User: How can a small helical protein grip a surface where greasy and aromatic side chains sit beside charges of both signs? The target is a gamma-glutamylcyclotransferase AIG2-like domain-containing protein from Cyanobacteriota, and the design is a 73-residue minibinder.

Target sequence: MTPPDILYLFVYGTLKTGYDPHTKLCQPWLHSHQPALAQGRLYHLPMGYPAMTLEEGWVHGELLIFRNPPDTLLERLDNFEGYYPQLPPDRSAYQRQRIPVYDLDRTPLTTAWGYIMSVAMVQQVRGEWLPEGVWNRQTDLRA

Starting binder: DNYTIAEMQEMERRLERLSARMDRLKRMLAEGTAPDPAETQALLDRALAAFVATLIQRKKAQMYSENGLPYDR

Here is the predicted structure of the unmutated complex.
């Protein structure tokens, strides 16, 4: 009997529950989810999406847990996030990396995939630091 | 703002132009043929930022173009 394949994904933007990209890309194969933290900083980008760096700090998000997901799940998430591992790194918007994830008491939970942007790129696109480490979509961004 | 087919095609053309410009600027720096390497690096940095910004904008179009639904990331 082969153990189930488990995929852990830490999300902090529109892949969180309650957003359309989550419903379309994650929800069909999601086993469970819970609030979670990761170490880093969170920024709001002028294009209307957040970005996480690996700087000192705490980012609030969700740990998404997939059991036996289709082999194409990561490929579809990568395409949505603009991560192209077969191309030079400067042709991607985010890089997918394994990161430690914690519960709300800052106790380690697991290592999960996360989509990370470099500090240099956040600065170049003029990201605005979110000191509380929390991102939510604002409706006025559409106007 | 919903993304039309024409807007998606323009984003793809912009990504292609930026990618070619980035390649050209990187070659000039690597081969030592840039007349002003600091200015060439600054142009490359701006092209990289524009490329990433366009990729992020394209996320909305990829998610909503087929149905004409409002964007959301």
């Amino acid at each position: 009997m082969t153990p189930p394949d488990i995929l852990y994904l830490f999300v902090y933007g529109t892949l969180k529950t309650g957003y359309d990209p989550h419903t379309k890309l994650c929800q069909p194969w999601l086993h469970s989810h819970q609030p979670a933290l990761a170490q880093g900083r969170l920024y709001h980008l002028p294009m209307g999406y957040p970005a996480m760096t690996l700087e000192e700090g705490w980012v609030h998000g969700e740990l998404l847990i997939f059991r036996n997901p289709p082999d194409t799940l990561l490929e579809r998430l990568d395409n949505f996030e603009g991560y192209y591992p077969q191309l030079p790194p400067d042709r991607s918007a985010y890089q997918r990396q394994r990161i430690p994830v914690y519960d709300l008491d800052r106790t380690p939970l697991t290592t999960a995939w996360g989509y990370i942007m470099s500090v240099a790129m956040v600065q170049q696109v003029r990201g605005e630091w979110l000191p509380e480490g929390v991102w939510n979509r604002q409706t006025d961004l559409r106007a | 703002d919903n993304y039309t087919i024409a807007e998606m095609q323009e984003m793809e053309r912009r990504l292609e132009r930026l990618s070619a410009r980035m390649d050209r600027l990187k070659r000039m720096l690597a081969e030592g043929t840039a007349p002003d390497p600091a200015e060439t690096q600054a142009l490359l940095d701006r092209a990289l930022a524009a490329f990433v910004a366009t990729l992020i904008q394209r996320k909305k179009a990829q998610m909503y173009s087929e149905n004409g639904l409002p964007y959301d990331r």

Advisor: It has to cover nonpolar surface while giving partners to the polar groups it shields from water. Here the binder's first helix meets a target loop carrying Asp90 and Arg91, and its second runs across the target's Met121, Ala93, Tyr49 and Phe80. All structures and outcomes here are computed predictions, with no binding measurements behind them. Each variant makes substitutions in the best binder so far, the template, and is compared with it.

User: Binder Lys26 forms a salt bridge with target Asp90, close to the like charge of Arg91, while binder Arg73 has no steady partner. How does K26L with R73E fare in the predictions?

Advisor: It fares far worse, and the model cannot place it reliably. Losing a polar partner for target Asp90 may matter, but the two substitutions cannot be separated.

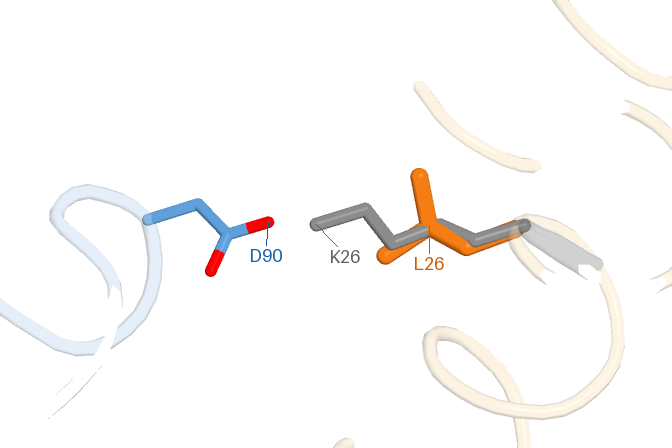
K26L near target Asp90, with the variant laid onto the template's pose, the old side chain gray, the new one orange and the target blue. Here and below, any dashes link polar atoms that lie close in one sampled model; some don't hold up in repeat predictions, and the text doesn't count them.

User: Binder Val52 rests against target Ala93 and Met121. Is V52E, together with R73A, bad news for predicted binding?

Advisor: Yes, very bad news, and no dependable arrangement emerges. Burying a carboxylate against nonpolar side chains is a plausible cost, though R73A may contribute.

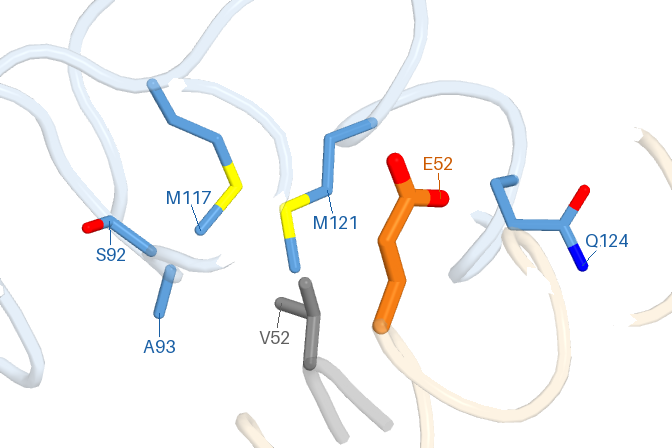
V52E with target Ser92, Ala93, Met117, Met121 and Gln124.

User: Binder Asp45 only grazes target Gln124. How does D45L stack up against the template on modelled binding?

Advisor: Far behind it, with no trustworthy placement. So slight an original contact does not explain so large a loss.

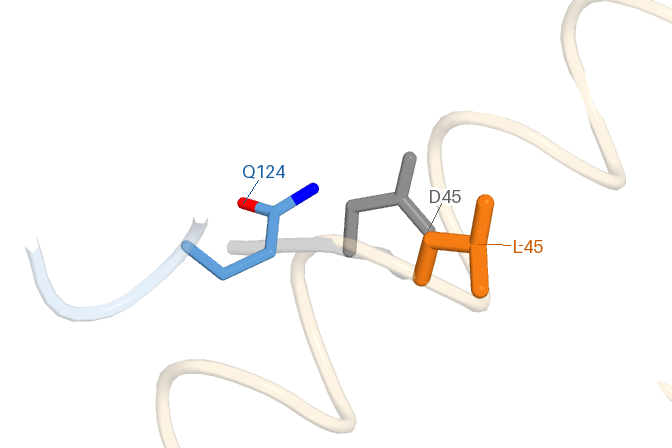
D45L beside target Gln124.

User: K26Y replaces the lysine paired with target Asp90, and L69F changes a loop leucine with no lasting contact. Would they help or hurt the predicted interaction?

Advisor: Neither, really, so the template stays. Binder Tyr26 lies against target Asp90 and hydrogen-bonds to it, while binder Phe69 and Tyr71 reach target Lys24 and Arg76, respectively. The hydrogen bond may stand in for the salt bridge, which leucine cannot do.

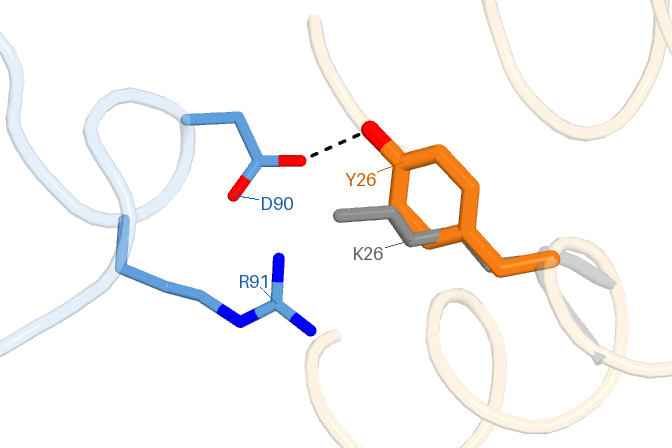
K26Y with target Asp90 and Arg91.

User: Neither of the binder's end residues, Asp1 and Arg73, holds on to the target. Is D1Y with R73M predicted to strengthen or weaken binding?

Advisor: Neither; predicted binding stays about the same. Both ends remain free, though binder Met63 loses a backbone hydrogen bond to target Lys24. Binder Arg73 looks dispensable, which casts suspicion on K26L and V52E in the earlier pairs.

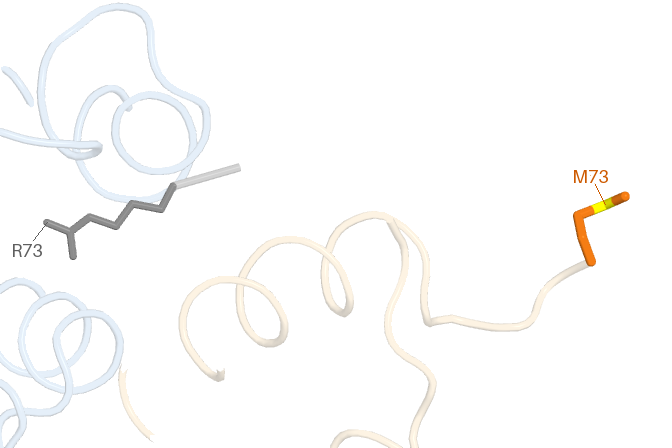
R73M, with the old binder laid onto the new pose and no target residue near enough to draw.

User: Binder Met22 lies against target Asp90 and Arg91, and binder Tyr64 touches and hydrogen-bonds to target Asp20. How does M22D with Y64W fare?

Advisor: It fares worse in the model. Binder Asp22 only brushes target Arg91, and binder Trp64 finds no steady partner. Both sites give up contacts, so either could be responsible.

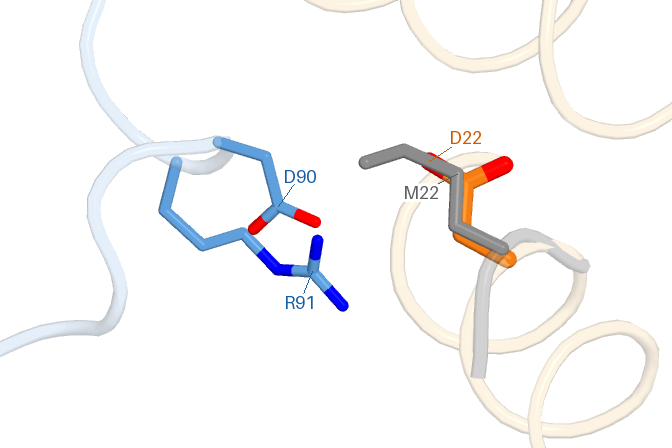
M22D with target Asp90 and Arg91.

User: Next to that methionine, binder Asp23 makes a salt bridge with target Arg91. Is M22A with D23L bad news for expected binding?

Advisor: Yes, very bad news; the binder has no reliable position. Alanine shortens one side chain and leucine removes the other's charge, probably loosening the first helix's hold on the charged target loop.

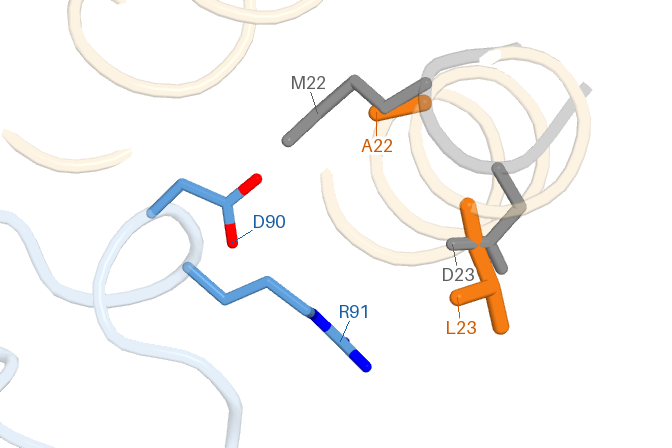
M22A and D23L with target Asp90 and Arg91.

User: Binder Leu48 leans on target Asp90, and binder Asp72 has no regular contact. How does L48H with D72P stack up on predicted binding?

Advisor: Ahead, and it becomes the template. Binder His48 touches target Asp90 and Met121 and hydrogen-bonds to the backbone of that aspartate. Elsewhere, binder Asn2, Tyr3 and Glu7 engage target Arg142. A ring that can both pack and hydrogen-bond seems suited to this half-polar spot. Binder Pro72 makes no steady contact, but it may stiffen the tail and share the credit.

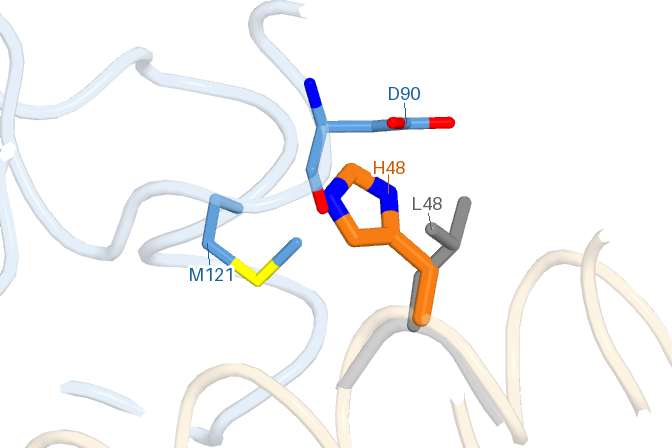
L48H with target Asp90 and Met121.

User: Binder Asp23 pairs with target Arg91, and binder Asp45 skims target Gln124. Would D23Y with D45S help or hurt the modelled interaction?

Advisor: Hurt. Each new side chain makes only glancing contact with its predecessor's partner, and the contacts with target Arg142 vanish. The lost salt bridge is a likely cause, consistent with the D23L variant, although neither isolates it.

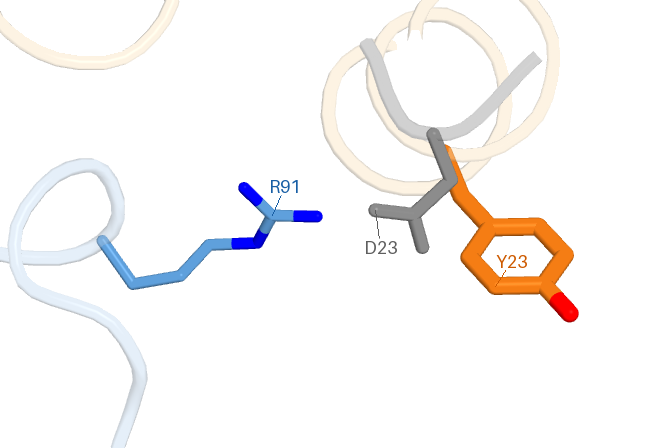
D23Y beside target Arg91.

User: In this template, binder Lys60 touches target Tyr49, Leu141 and Arg142, with hydrogen bonds involving backbone atoms to the first two. Is K60Y predicted to strengthen or weaken binding?

Advisor: Neither, and it is not carried forward. The binder shifts, and its Tyr60 hydrogen-bonds to target Thr14 while resting against that residue, Tyr49 and Phe80. Binder Leu69 and Tyr71 reach target Asp20 and Tyr49, respectively, while the contacts with target Arg142 go. Gains and losses appear to cancel.

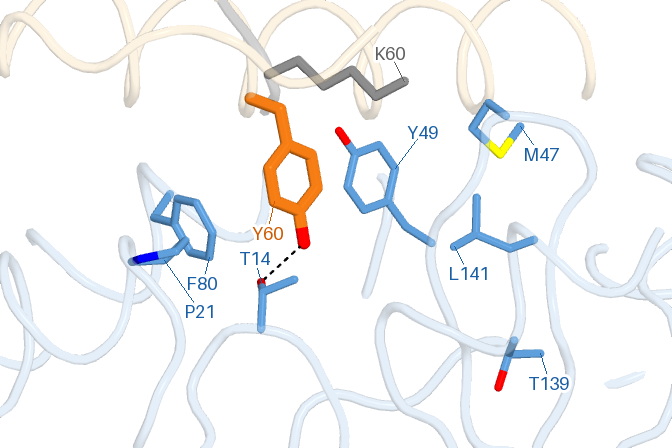
K60Y with target Thr14, Pro21, Met47, Tyr49, Phe80, Thr139 and Leu141.

User: Binder Met63 sits among target Pro21, Lys24, Leu25 and Phe80. How does M63F fare?

Advisor: It fares better in the predictions and becomes the template. Binder Phe63 keeps those neighbors and adds target Asp20. The pose shifts, with binder Lys59 gaining hydrogen bonds to target Asn79 and Tyr84. A rigid aromatic ring probably fills this largely nonpolar patch better than flexible methionine. The binder's N-terminal contacts with target Arg142 disappear, so they seem inessential.

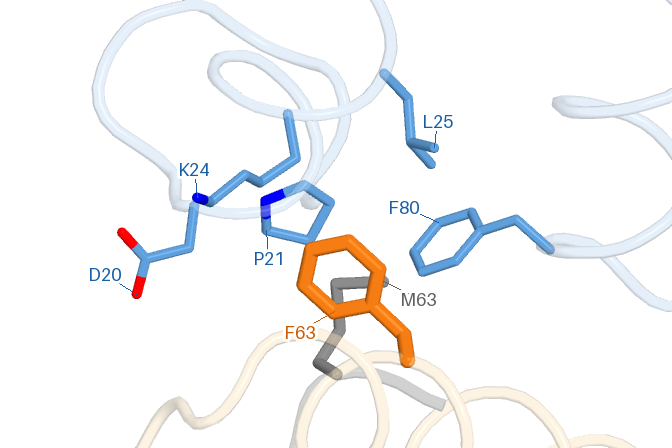
M63F with target Asp20, Pro21, Lys24, Leu25 and Phe80.

User: Binder Asn67 now lies against target Lys24. Is N67D bad news for predicted binding?

Advisor: Yes, it's bad news. Although an acid might be expected to attract that lysine, binder Asp67 makes no lasting contact. Binder Lys59 also trades its hydrogen bonds to target Asn79 and Tyr84 for contact with target Tyr49. The losses apparently outweigh new contacts from binder Ala53 and Arg58.

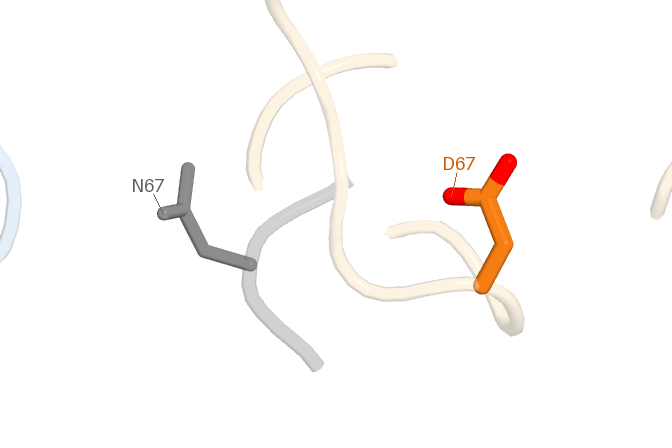
N67D, with the old binder laid onto the new pose and no target residue close enough to show.

User: Binder Asp45 still just reaches target Gln124. How does D45N stack up on computed binding?

Advisor: Roughly level, so the template stays. Binder Asn45 keeps the same faint contact. Given the result for leucine, this position may prefer a small polar side chain without needing a charge.

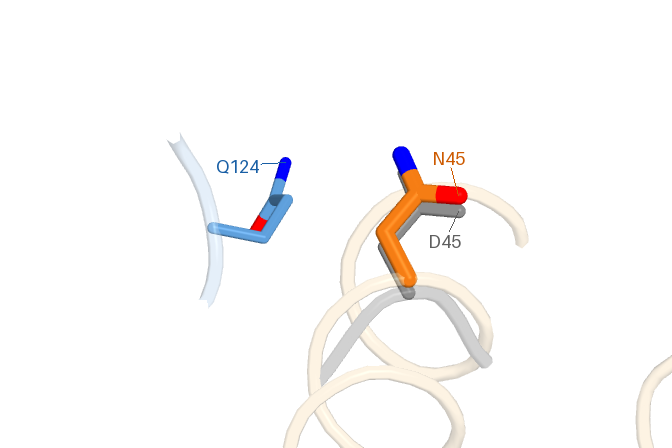
D45N beside target Gln124.

User: Binder Ile56 nestles among target Met47, Tyr49, Ala93 and Tyr94. Would I56W help or hurt the predicted interaction?

Advisor: Hurt. Binder Trp56 loses target Ala93 while keeping the others. Binder Ala53 picks up target Met47, but binder Tyr71 loses its hydrogen bond to target Tyr49. The indole may be too bulky to sit as isoleucine does.

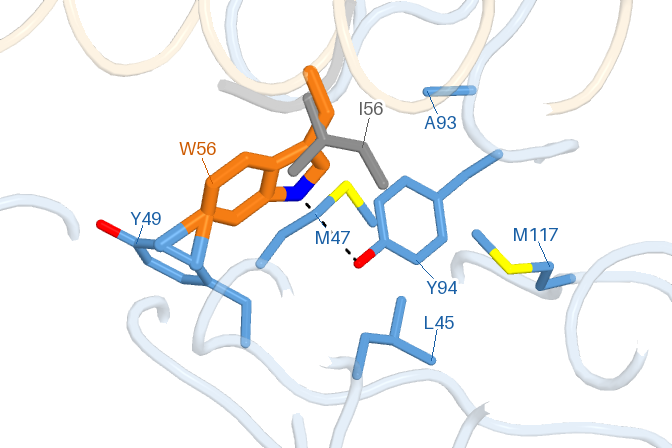
I56W with target Leu45, Met47, Tyr49, Ala93, Tyr94 and Met117.

User: Binder Ala49 touches target Gln124, and binder Tyr64 now rests on target Pro21. Is A49V with Y64D predicted to strengthen or weaken binding?

Advisor: Predicted to weaken it greatly. Binder Val49 adds contact with target Met121, but binder Asp64 has no steady partner, and binder Lys59 lets go of target Asn79 and Tyr84. Replacing a ring with an acid near target Asp20 may be costly, or the larger valine may nudge the helix.

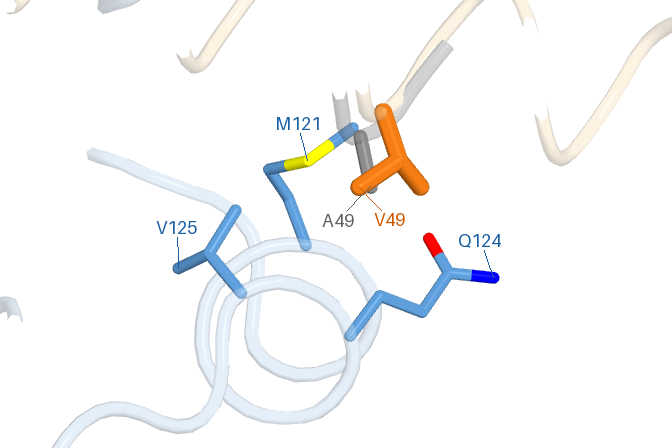
A49V with target Met121, Gln124 and Val125.

User: Binder Ile56 occupies that pocket by target Met47 and Tyr94, and binder Pro72 now touches target Arg137. How does I56Q with P72E fare?

Advisor: It fares far worse in the model. Binder Gln56 stays in the pocket and hydrogen-bonds to target Tyr94, while binder Glu72 disengages. Binder Leu55, Lys59 and Lys60 also shed contacts. The new hydrogen bond probably fails to repay burying a polar amide, though losing the proline may also count.

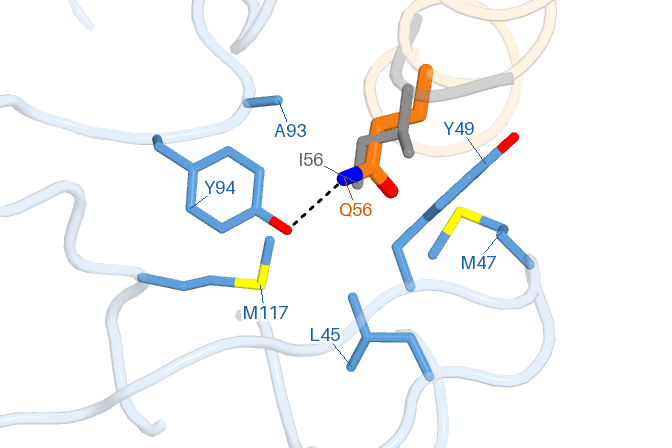
I56Q with target Leu45, Met47, Tyr49, Ala93, Tyr94 and Met117.

User: Binder Ser19 hydrogen-bonds to target Arg91 through both backbone and side chain. Is S19D bad news for expected binding?

Advisor: No, neither good nor bad, and serine stays. Binder Asp19 keeps the backbone bond and forms a salt bridge with that arginine. With binder Asp23 already paired there, another acid may add little.

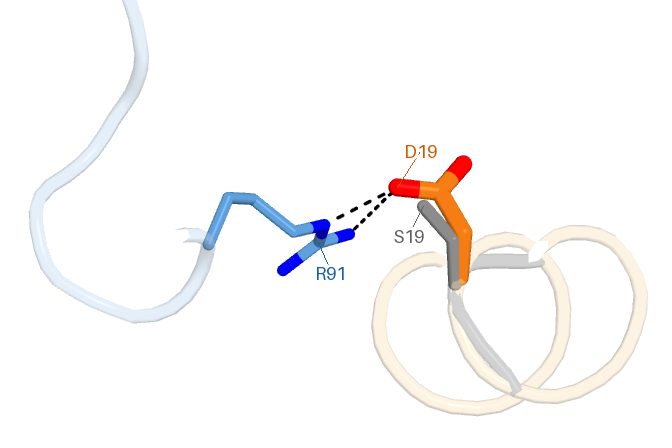
S19D beside target Arg91.

User: Binder Met22 covers target Asp90 and Arg91, while binder His48 bonds to the backbone of target Asp90 and touches Met121. How does M22D with H48P stack up on predicted binding?

Advisor: Behind the template. Binder Asp22 puts a like charge near target Asp90. Binder Pro48 still touches that aspartate but loses the hydrogen bond and target Met121, and binder Ser19 loses its backbone bond to target Arg91. Charge repulsion and a proline within a helix are both plausible causes.

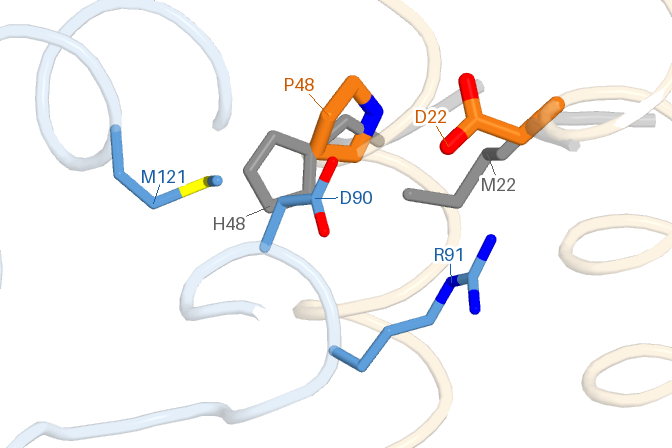
H48P and M22D with target Asp90, Arg91 and Met121.

User: Binder Phe51 lies against target Arg91, and binder Leu55 against target Tyr84, Ser92 and Ala93. Would F51Q with L55D help or hurt the modelled interaction?

Advisor: Hurt. Binder Gln51 only skims target Asp90 and Arg91, and binder Asp55 retains just target Tyr84, now with a hydrogen bond. Binder Met22 also loses its hold on the charged loop. Together, the polar replacements seem to remove packing that seats the helices there.

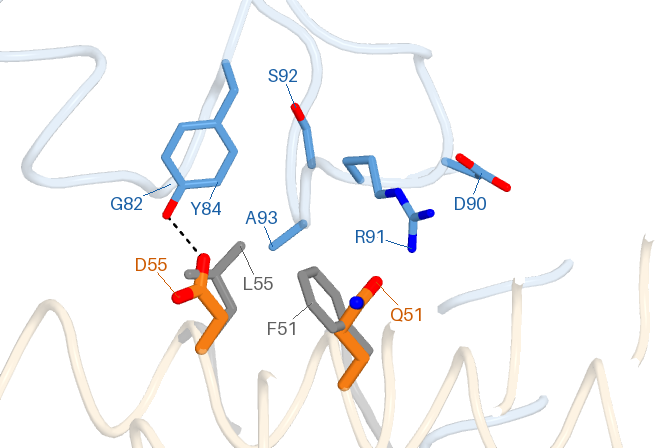
L55D and F51Q with target Gly82, Tyr84, Asp90, Arg91, Ser92 and Ala93.

User: Which design ranks best overall?

Advisor: The one carrying L48H, D72P and M63F. It ranks far above the start, and its interface is predicted with confidence.

Its sequence: DNYTIAEMQEMERRLERLSARMDRLKRMLAEGTAPDPAETQALLDRAHAAFVATLIQRKKAQFYSENGLPYPR

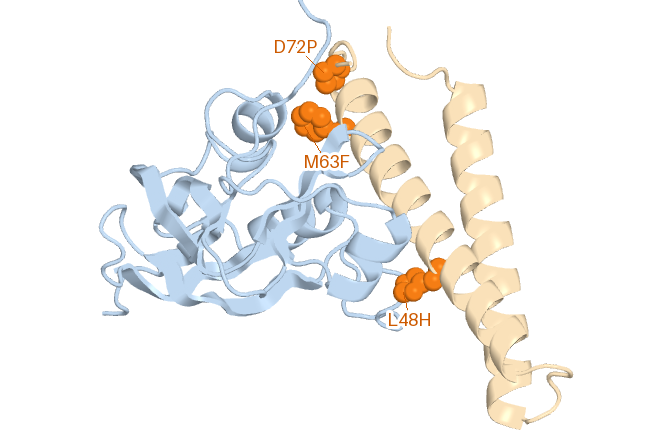
The whole final complex, with the target pale blue, the binder pale orange and the side chains that differ from the start as orange spheres.

User: What does this target want from a binder?

Advisor: The predictions favor a fitted nonpolar face on the binder's second helix. The clearest evidence is for phenylalanine at binder position 63, against target Pro21, Leu25 and Phe80, and for isoleucine over tryptophan at 56, between target Met47, Tyr49, Ala93 and Tyr94. Paired substitutions also support keeping binder Phe51, Val52, Leu55 and Tyr64.

Around target Asp90 and Arg91, they favor packing combined with polar partners: binder Met22 for cover, an acid at 23, a hydrogen-bond donor at 26, serine or aspartate at 19, and histidine at 48, whose gain is not separated from that of proline at 72. Further along, they favor keeping binder Asn67 against target Lys24, and binder Lys59 bonded to target Asn79 and Tyr84.

They argue against charges or amides on the binder's nonpolar face, aspartate at 22 or 67, leucine at 45 and proline at 48, though several of these appear only in pairs. An added hydrogen bond or salt bridge does not by itself improve predicted binding, so the surrounding packing is worth preserving first.